The target is Mg chelatase-related protein C-terminal domain-containing protein, from Actinobacteria bacterium BACL15 MAG-120619-bin91.

Target sequence, to which residues without a chain label belong: MDRIDLRVQVEPVGRVDMARNELGESSQVIRERVIAARQVAEKRFAGMGWSLNSQIPARALRSTFQPERGAMNFLHDELDREHITARGLHKIIRTSWSFADLHGHSVPTMQDVQDAHAMRGKVEA

Starting antibody Fv, with heavy (HC) and light (LC) chains each numbered sequentially: VH: QVQLVQSGAEVKKPGASVKVSCKASGYTFSKYAHTWVRQAPGQGLEWMGWISAHLDFFNYAQRLQGRVTMTTDTSTSTAYMELRSLRSDDTAVYYCARQAYDRDNYYVSYFDPWGQGTLVTVSS VL: DIQMTQSPSSLSASVGDRVTITCRASQSIRISLNWYQQKPGKAPKLLISAASTLQSGVPSRFSGSGSGTDFTLTISSLQPDDFATYYCQQSLRTTDTFGQGTKLEIK

Folding the sequences together gives this model.
Amino acid sequence: MDRIDLRVQVEPVGRVDMARNELGESSQVIRERVIAARQVAEKRFAGMGWSLNSQIPARALRSTFQPERGAMNFLHDELDREHITARGLHKIIRTSWSFADLHGHSVPTMQDVQDAHAMRGKVEA
Amino acid sequence: QVQLVQSGAEVKKPGASVKVSCKASGYTFSKYAHTWVRQAPGQGLEWMGWISAHLDFFNYAQRLQGRVTMTTDTSTSTAYMELRSLRSDDTAVYYCARQAYDRDNYYVSYFDPWGQGTLVTVSS
Amino acid sequence: DIQMTQSPSSLSASVGDRVTITCRASQSIRISLNWYQQKPGKAPKLLISAASTLQSGVPSRFSGSGSGTDFTLTISSLQPDDFATYYCQQSLRTTDTFGQGTKLEIK
Repeated sequence: MDRIDLRVQVEPVGRVDMARNELGESSQVIRERVIAARQVAEKRFAGMGWSLNSQIPARALRSTFQPERGAMNFLHDELDREHITARGLHKIIRTSWSFADLHGHSVPTMQDVQDAHAMRGKVEA
Repeated sequence: QVQLVQSGAEVKKPGASVKVSCKASGYTFSKYAHTWVRQAPGQGLEWMGWISAHLDFFNYAQRLQGRVTMTTDTSTSTAYMELRSLRSDDTAVYYCARQAYDRDNYYVSYFDPWGQGTLVTVSS
Repeated sequence: DIQMTQSPSSLSASVGDRVTITCRASQSIRISLNWYQQKPGKAPKLLISAASTLQSGVPSRFSGSGSGTDFTLTISSLQPDDFATYYCQQSLRTTDTFGQGTKLEIK
């Protein structure tokens, strides 16, 4: 209940950054970091027909836009244990790209995926 | 008995395609990725790519992009690798292997077991 | 992609010898490294996973060590059954790469 009630279906970089901001940084610092992360994503998606991490098509998540190996193994294990659904898996991967962009990672790491997993919680059965 | 059994040897002409099958038994096929590795005569192992049956996650070696397609059929527990536009330097033994990971260490994946290999000969 | 370089490319040794094969990654792969043995006409066989975890049924004379970029496979006392080609393989990223192999021959 608590996670579903507090979650938004679309998770733009700004919302991920705010949820992650445990230190209470100023609005200007948050804004500058979000702008930088969005610029990274825009450059990454140049010529692909989408511009936001939330818009990455499922087919691309399955190939080009996978997290690192260990993070994918973790997610597949969570799916196998029925802790997440296939739809939840795709959403976690999309959100993990936003954490990666904020952290300056070229591909989502285990930490980025675990942060995305914790933020989202179980969405479907 | 965990095992992988591959289809038989094939002889092909340049420009043709080949599709090798790899049938799994003794484990839940859909819980694992399957990798394809080839070995030209007298050469080392060359990773070709992998595919997961779960949601058709995959990755192919960059050199083979556009020429290779990997698929699975969970109803028959079979992985497939198709290589198109064959050239003579595609002559090799093609192996499939189960790709497993360690729950105590998720960033370790390894290939076990392996299929027996399928010789594909490409000659004019 | 992560490049894996094995050393030596080939090696001649006698039964009873201690044999060491090394593998170097072009960037850190933590402990995400596996060792395989392959005999002529046979599929590769997994010996060691996660740099040092010996697989079931593999003789204890085989051992692995290392982390980061430098890894070692050791055979403490070579037996006739150990003459084969050995490959390291990284598993950190979504691609997998093998070293070029080390052929171990009888002297």

All structures and binding outcomes here are computed predictions, not experimental measurements.

Q: What do HC Tyr101Ile and Tyr107Phe in CDR-H3, with LC Ser91Arg and Asp96Asn in CDR-L3, do? HC Tyr101 lies against Asn73 and Asp77, HC Tyr107 grazes Gly70, LC Ser91 grazes Arg69, and LC Asp96 forms a salt bridge with Arg69.

A: The design is predicted to bind far worse than the start, which remains the current lead. No reliable pose emerges. Removing a negative charge and adding a positive one beside Arg69 may contribute.

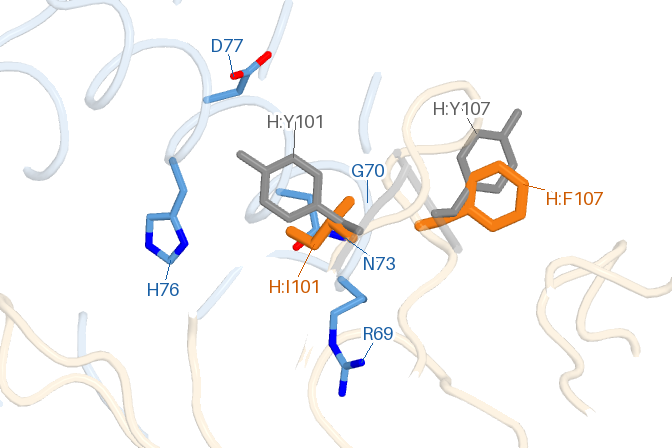
HC Tyr101Ile and Tyr107Phe near Gly70, Asn73 and Asp77, with old side chains gray, new ones orange and target residues blue. Only one of the repeated predictions is pictured each time, with dashes for its possible hydrogen bonds; a bond that most other predictions lack is treated as absent in the text.

Q: How about HC Trp50Thr (CDR-H2), HC Tyr101Gln, HC Arg103Gln (CDR-H3) and LC Asp96Glu? HC Trp50 rests on Gln66, HC Tyr101 on Asn73 and Asp77, HC Arg103 pairs with Asp77 and Asp80, and LC Asp96 with Arg69.

A: Predicted binding weakens greatly, and the placement is uncertain. Losing aromatic surface and a complementary charge together could explain it.

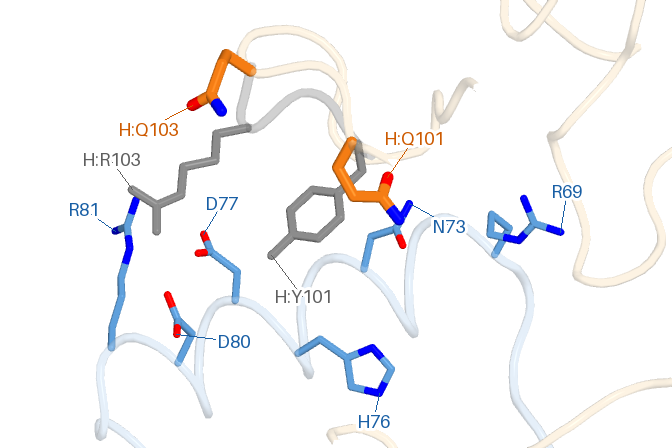
HC Tyr101Gln and Arg103Gln near Asn73, Asp77 and Asp80.

Q: What follows from HC His54Phe (CDR-H2) and Tyr101Leu? The histidine contacts Leu79, while the tyrosine covers Asn73 and Asp77 and hydrogen-bonds to the Asp77 backbone.

A: This is a better predicted binder and becomes the current lead. HC Phe54 still meets Leu79, and its nonpolar ring may suit that leucine better. HC Leu101 keeps only Asn73, which HC Tyr107 now also engages. Neither replacement can be credited alone.

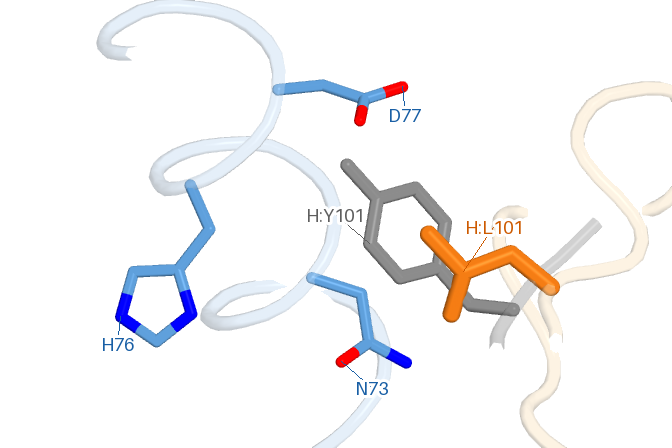
HC Tyr101Leu beside Asn73, His76 and Asp77.

Q: What about HC Phe57Ile (CDR-H2) with LC Arg93Lys (CDR-L3)? The phenylalanine nestles among Arg62, Gln66, Met72, His76, Leu89 and Ile93, and the arginine reaches Ser106 and Val107.

A: The pair is predicted to bind much worse. HC Ile57 retains only Arg62 and Gln66, and LC Lys93 trades the arginine's contacts for a backbone hydrogen bond to Arg69. Isoleucine probably cannot fill the hydrophobic pocket as the ring does.

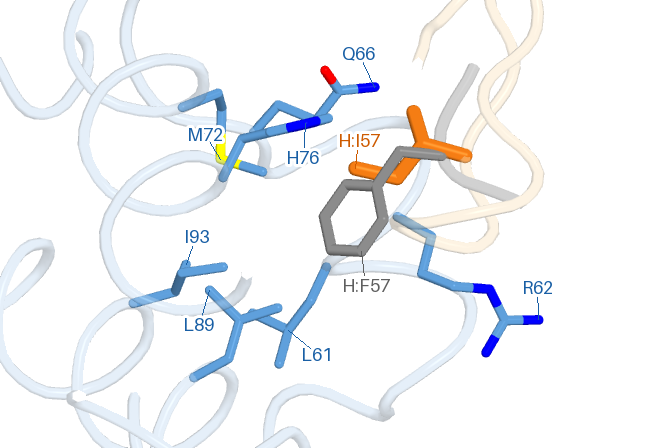
HC Phe57Ile among Arg62, Gln66, Met72, Leu89 and Ile93.

Q: How does the current lead take HC Phe54Arg, HC Phe57Val, HC Ser109Ala (CDR-H3) and LC Arg30Glu (CDR-L1)? The rings touch Leu79 and the pocket respectively, the serine hydrogen-bonds to Asn73, and the arginine pairs with Glu68.

A: It becomes a far poorer predicted binder, with no dependable pose. Likely costs include an underfilled pocket, a missing hydroxyl and like charges at Glu68.

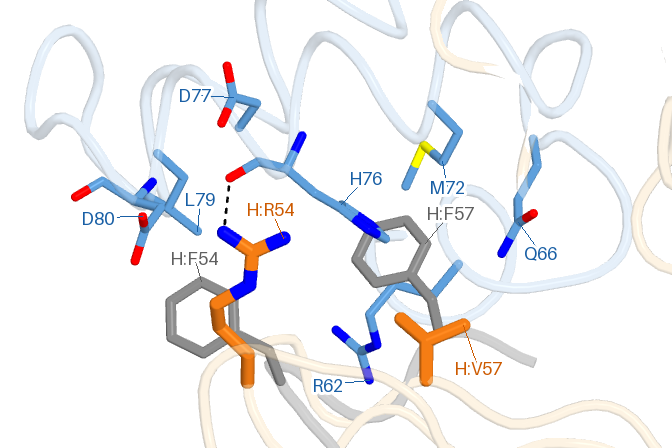
HC Phe57Val and Phe54Arg near Arg62, Met72 and Leu79.

Q: What comes of HC Phe58Tyr (CDR-H2), Gln99Ile (CDR-H3) and Leu101Tyr? HC Phe58 lies on Ser63 and makes backbone hydrogen bonds to Arg62 and Gln66, HC Gln99 hydrogen-bonds to Arg69, and HC Leu101 touches Asn73.

A: Together they are predicted to strengthen binding and are carried forward. HC Tyr58 preserves its predecessor's contacts, while HC Ile99 merely brushes Arg69. The restored HC Tyr101 covers Asn73 and Asp77 and hydrogen-bonds to the latter, a plausible source of the gain.

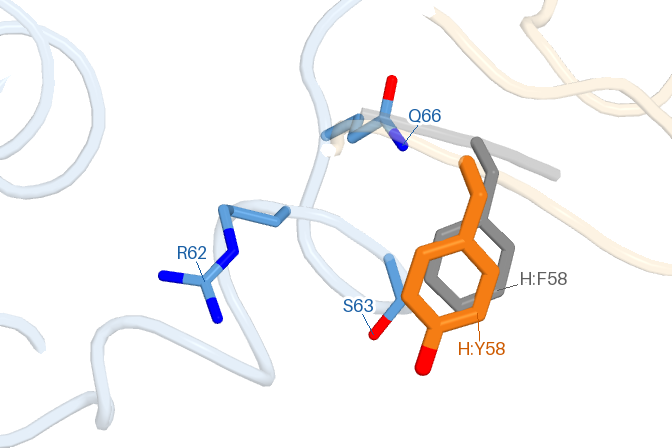
HC Phe58Tyr beside Arg62, Ser63 and Gln66.

Q: What happens with HC Leu55Asp and Asn59Ile around CDR-H2, plus HC Arg103Ser and LC Asp96Trp? HC Leu55 touches Leu79, HC Asn59 skims Ser63, HC Arg103 pairs with Asp77, and LC Asp96 with Arg69.

A: The design is predicted to bind far worse and has no settled pose. It gives up salt bridges and places a charge by a hydrophobic patch, either of which could hurt.

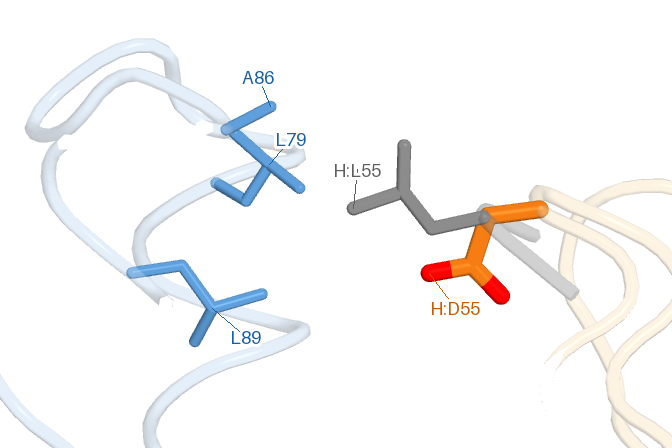
HC Leu55Asp near Leu79, Ala86 and Leu89.

Q: And HC Asn59Lys with Tyr101Phe? The asparagine only skims Ser63, and the tyrosine rests on Asn73 and hydrogen-bonds to Asp77.

A: These are predicted to weaken binding sharply, leaving the pose unresolved. Phenylalanine lacks the hydroxyl, but an earlier lead manages with leucine there, so the lysine may be at least partly responsible.

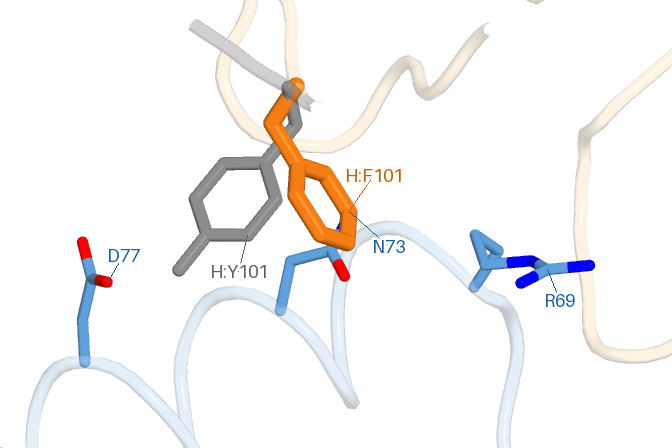
HC Tyr101Phe near Arg69, Asn73 and Asp77.

Q: How do HC Asp56Trp (CDR-H2), HC Ile99Phe, HC Tyr101Lys and LC Leu92Val (CDR-L3) fare? HC Asp56 grazes Arg62, HC Ile99 grazes Arg69, and HC Tyr101 contacts Asn73 and Asp77. LC Leu92 leans on Glu68 and hydrogen-bonds backbone to backbone with Arg69.

A: The result is a much poorer predicted binder. HC Trp56 still only grazes Arg62, and HC Phe99 gains packing on Arg69. However, HC Lys101 misses Asp77 despite its opposite charge, and LC Val92 loses Glu68. These losses may outweigh the gain.

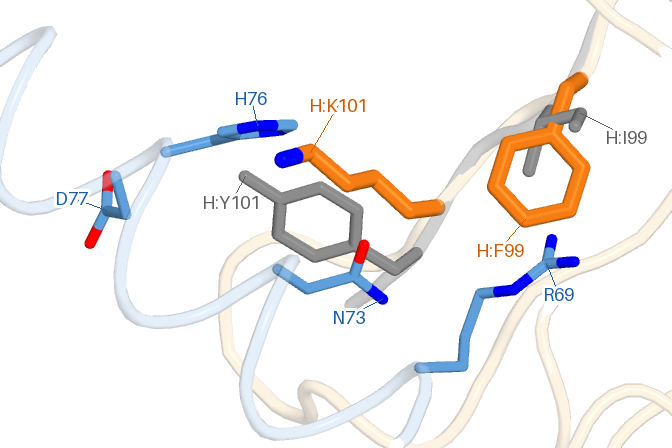
HC Tyr101Lys and Ile99Phe near Arg69, Asn73 and Asp77.

Q: What of HC Phe54Met, Phe57Pro and Ser109Phe with LC Leu92Phe? HC Phe54 covers His76 and Leu79, HC Phe57 fills the pocket, HC Ser109 touches Arg69 and hydrogen-bonds to Asn73, and LC Leu92 adjoins Glu68 and Arg69.

A: Predicted binding falls steeply, and no trustworthy pose is found. Proline probably leaves the pocket empty and may distort CDR-H2.

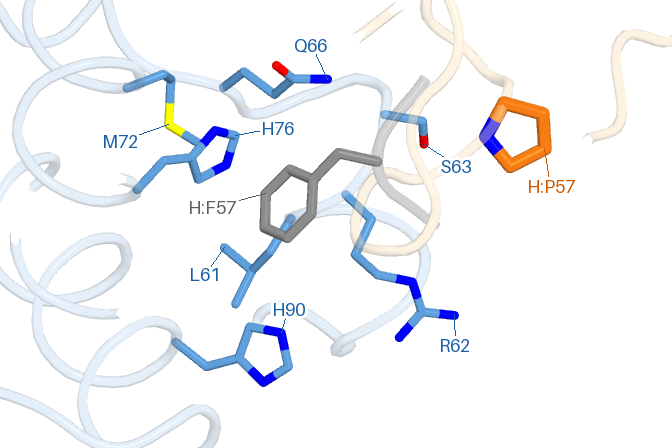
HC Phe57Pro near Leu61, Arg62, Gln66 and Met72.

Q: What is the effect of HC Leu55Val, Asn59Arg and Arg103Asn? The leucine touches Leu79, the asparagine skims Ser63, and the arginine pairs with Asp77 while lying against Arg81.

A: The combination is predicted to bind far worse, without a clear pose. Asparagine cannot supply the salt bridge, and a long, positive side chain at HC 59 is again a suspect.

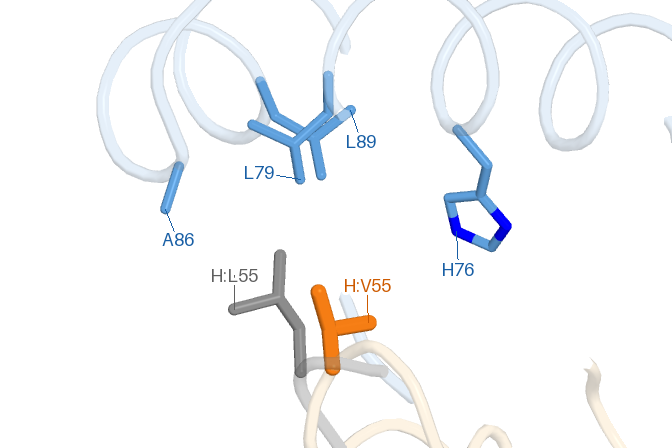
HC Leu55Val near His76, Leu79 and Leu89.

Q: Where do HC Asp56Glu, HC Phe57Met and LC Leu92Tyr take the design? The aspartate grazes Arg62, the phenylalanine occupies the pocket, and the leucine contacts Glu68 and Arg69.

A: They are predicted to weaken binding greatly, and the pose is undetermined. Methionine is hydrophobic, but its flexible chain may be a poor substitute for a flat ring.

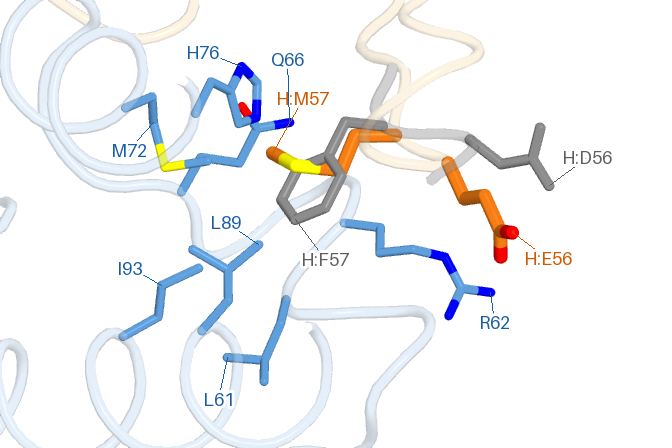
HC Phe57Met and Asp56Glu near Arg62, Met72, Leu89 and Ile93.

Q: What does HC Phe54Tyr do alongside HC Ser109Phe? The phenylalanine covers His76 and Leu79, and the serine touches Arg69 and hydrogen-bonds to Asn73.

A: This design is a far poorer predicted binder. HC Tyr54 keeps only Leu79, HC Phe109 keeps only Arg69, and HC Tyr101 loses its hydrogen bond to Asp77. A bulky ring replacing the serine may disturb this polar stretch of helix.

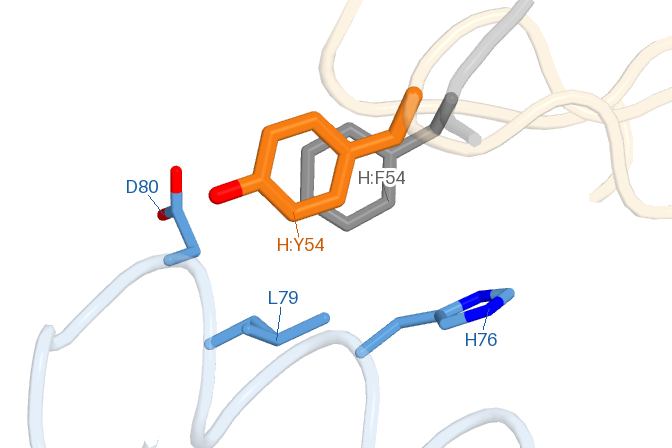
HC Phe54Tyr beside His76, Leu79 and Asp80.

Q: How about HC Leu55Met and LC Leu92Trp? The HC leucine rests on Leu79, and the LC leucine adjoins Glu68 and Arg69.

A: Binding is predicted to be much worse, with no credible pose. Both side chains grow longer, so crowding is possible, though no contacts are available to confirm it.

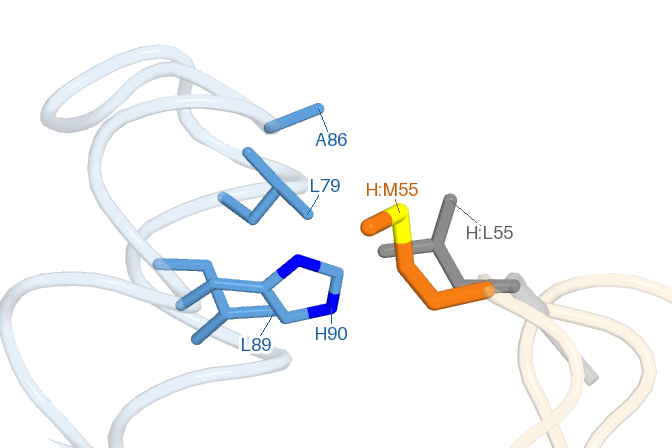
HC Leu55Met near Leu79, Ala86, Leu89 and His90.

Q: What results from HC Tyr107Thr with LC Arg30Lys and Leu92Tyr? In the current lead, HC Tyr107 spans Gly70, Asn73, Phe74, Asp77 and Met110. LC Arg30 pairs with Glu68, and LC Leu92 adjoins Glu68 and Arg69.

A: The design is predicted to bind worse. LC Lys30 keeps the salt bridge and LC Tyr92 adds a hydrogen bond to Glu68, but HC Thr107 only brushes Gly70. Losing the ring's broad coverage is the likeliest cost.

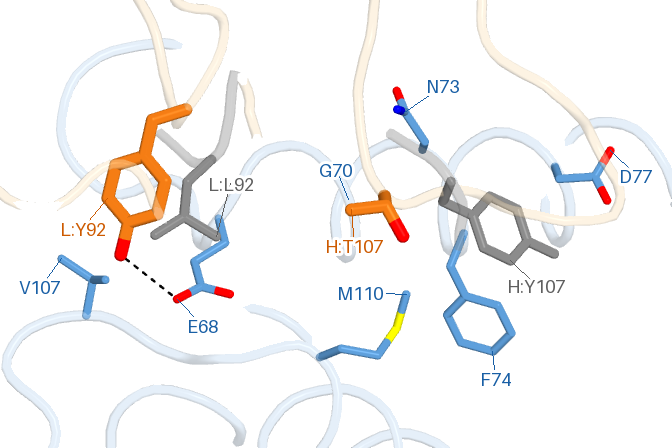
HC Tyr107Thr and LC Leu92Tyr near Glu68, Gly70, Phe74 and Met110.

Q: What about HC Leu55Thr together with HC Ile99Gln, Tyr106Glu and Val108Tyr in CDR-H3? HC Leu55 touches Leu79, HC Ile99 grazes Arg69, and HC Tyr106 and Val108 have no lasting target contact.

A: This set is predicted to bind better and becomes the current lead. HC Gln99 regains its hydrogen bond to Arg69, while HC Thr55, Glu106 and Tyr108 touch the target only lightly. HC Phe57 now reaches Leu61 and HC Phe54 reaches Asp80. Better seating of these rings may help, although no replacement is isolated.

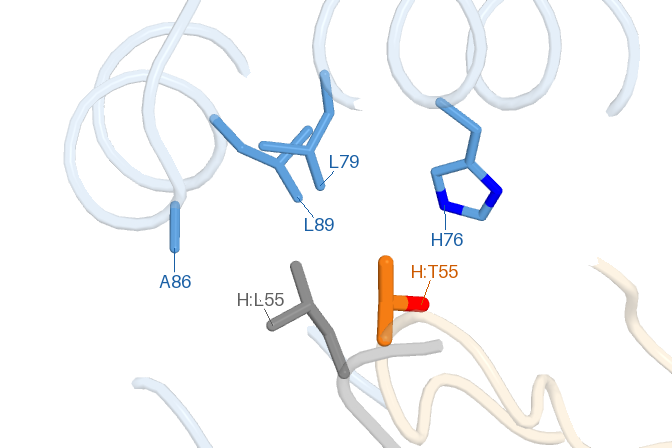
HC Leu55Thr near His76, Leu79, Ala86 and Leu89.

Q: How do HC Asp56Gly, Phe57Met and Tyr58Phe play out? The aspartate grazes Arg62, the phenylalanine fills the pocket, and the tyrosine runs along Arg62, Ser63 and Gln66.

A: They are predicted to weaken binding severely. The pose shifts, HC Met57 lands on Glu42, and HC Gly56 and Phe58 hold no stable contact. Since earlier leads accommodate HC Phe58, the lost pocket ring or the flexible glycine is the likelier cause.

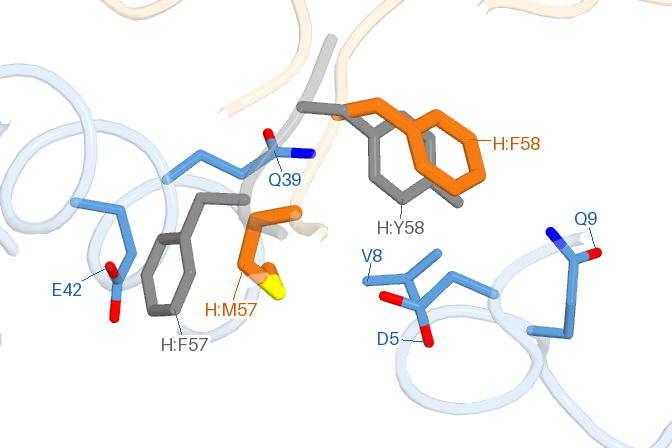
HC Phe57Met and Tyr58Phe with Gln39 and Glu42.

The best design overall, a far better predicted binder than the start, carries HC His54Phe, Leu55Thr, Phe58Tyr, Tyr106Glu and Val108Tyr: VH: QVQLVQSGAEVKKPGASVKVSCKASGYTFSKYAHTWVRQAPGQGLEWMGWISAFTDFYNYAQRLQGRVTMTTDTSTSTAYMELRSLRSDDTAVYYCARQAYDRDNEYYSYFDPWGQGTLVTVSS VL: DIQMTQSPSSLSASVGDRVTITCRASQSIRISLNWYQQKPGKAPKLLISAASTLQSGVPSRFSGSGSGTDFTLTISSLQPDDFATYYCQQSLRTTDTFGQGTKLEIK

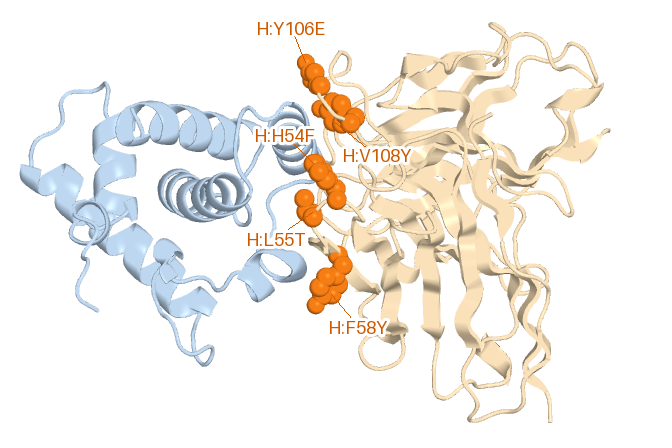
The final complex, with the target pale blue, the binder pale orange and side chains that differ from the start as orange spheres.

On this target, the predictions favor aromatic anchors: HC Phe57 in the pocket lined by Leu61, Met72, Leu89 and Ile93, HC Phe54 over His76 and Leu79, and HC Tyr101 and Tyr107 along the helix bearing Asn73 and Asp77. They favor complementary charges, with HC Lys31 at Asp80, HC Arg103 at Asp77, LC Arg30 at Glu68 and LC Asp96 at Arg69. Hydrogen bonds complete the interface, from polar HC Gln99 and Ser109 and from the backbones of HC 58 and LC 92 to 94.

The predictions argue against a nonaromatic residue at HC 57, a small one at HC 107, bulk at HC 109 and removal of the salt bridges. Every design that alters HC Asp56, HC Asn59 or LC Leu92 also fares worse. Because replacements always come in groups, each of these preferences is an inference.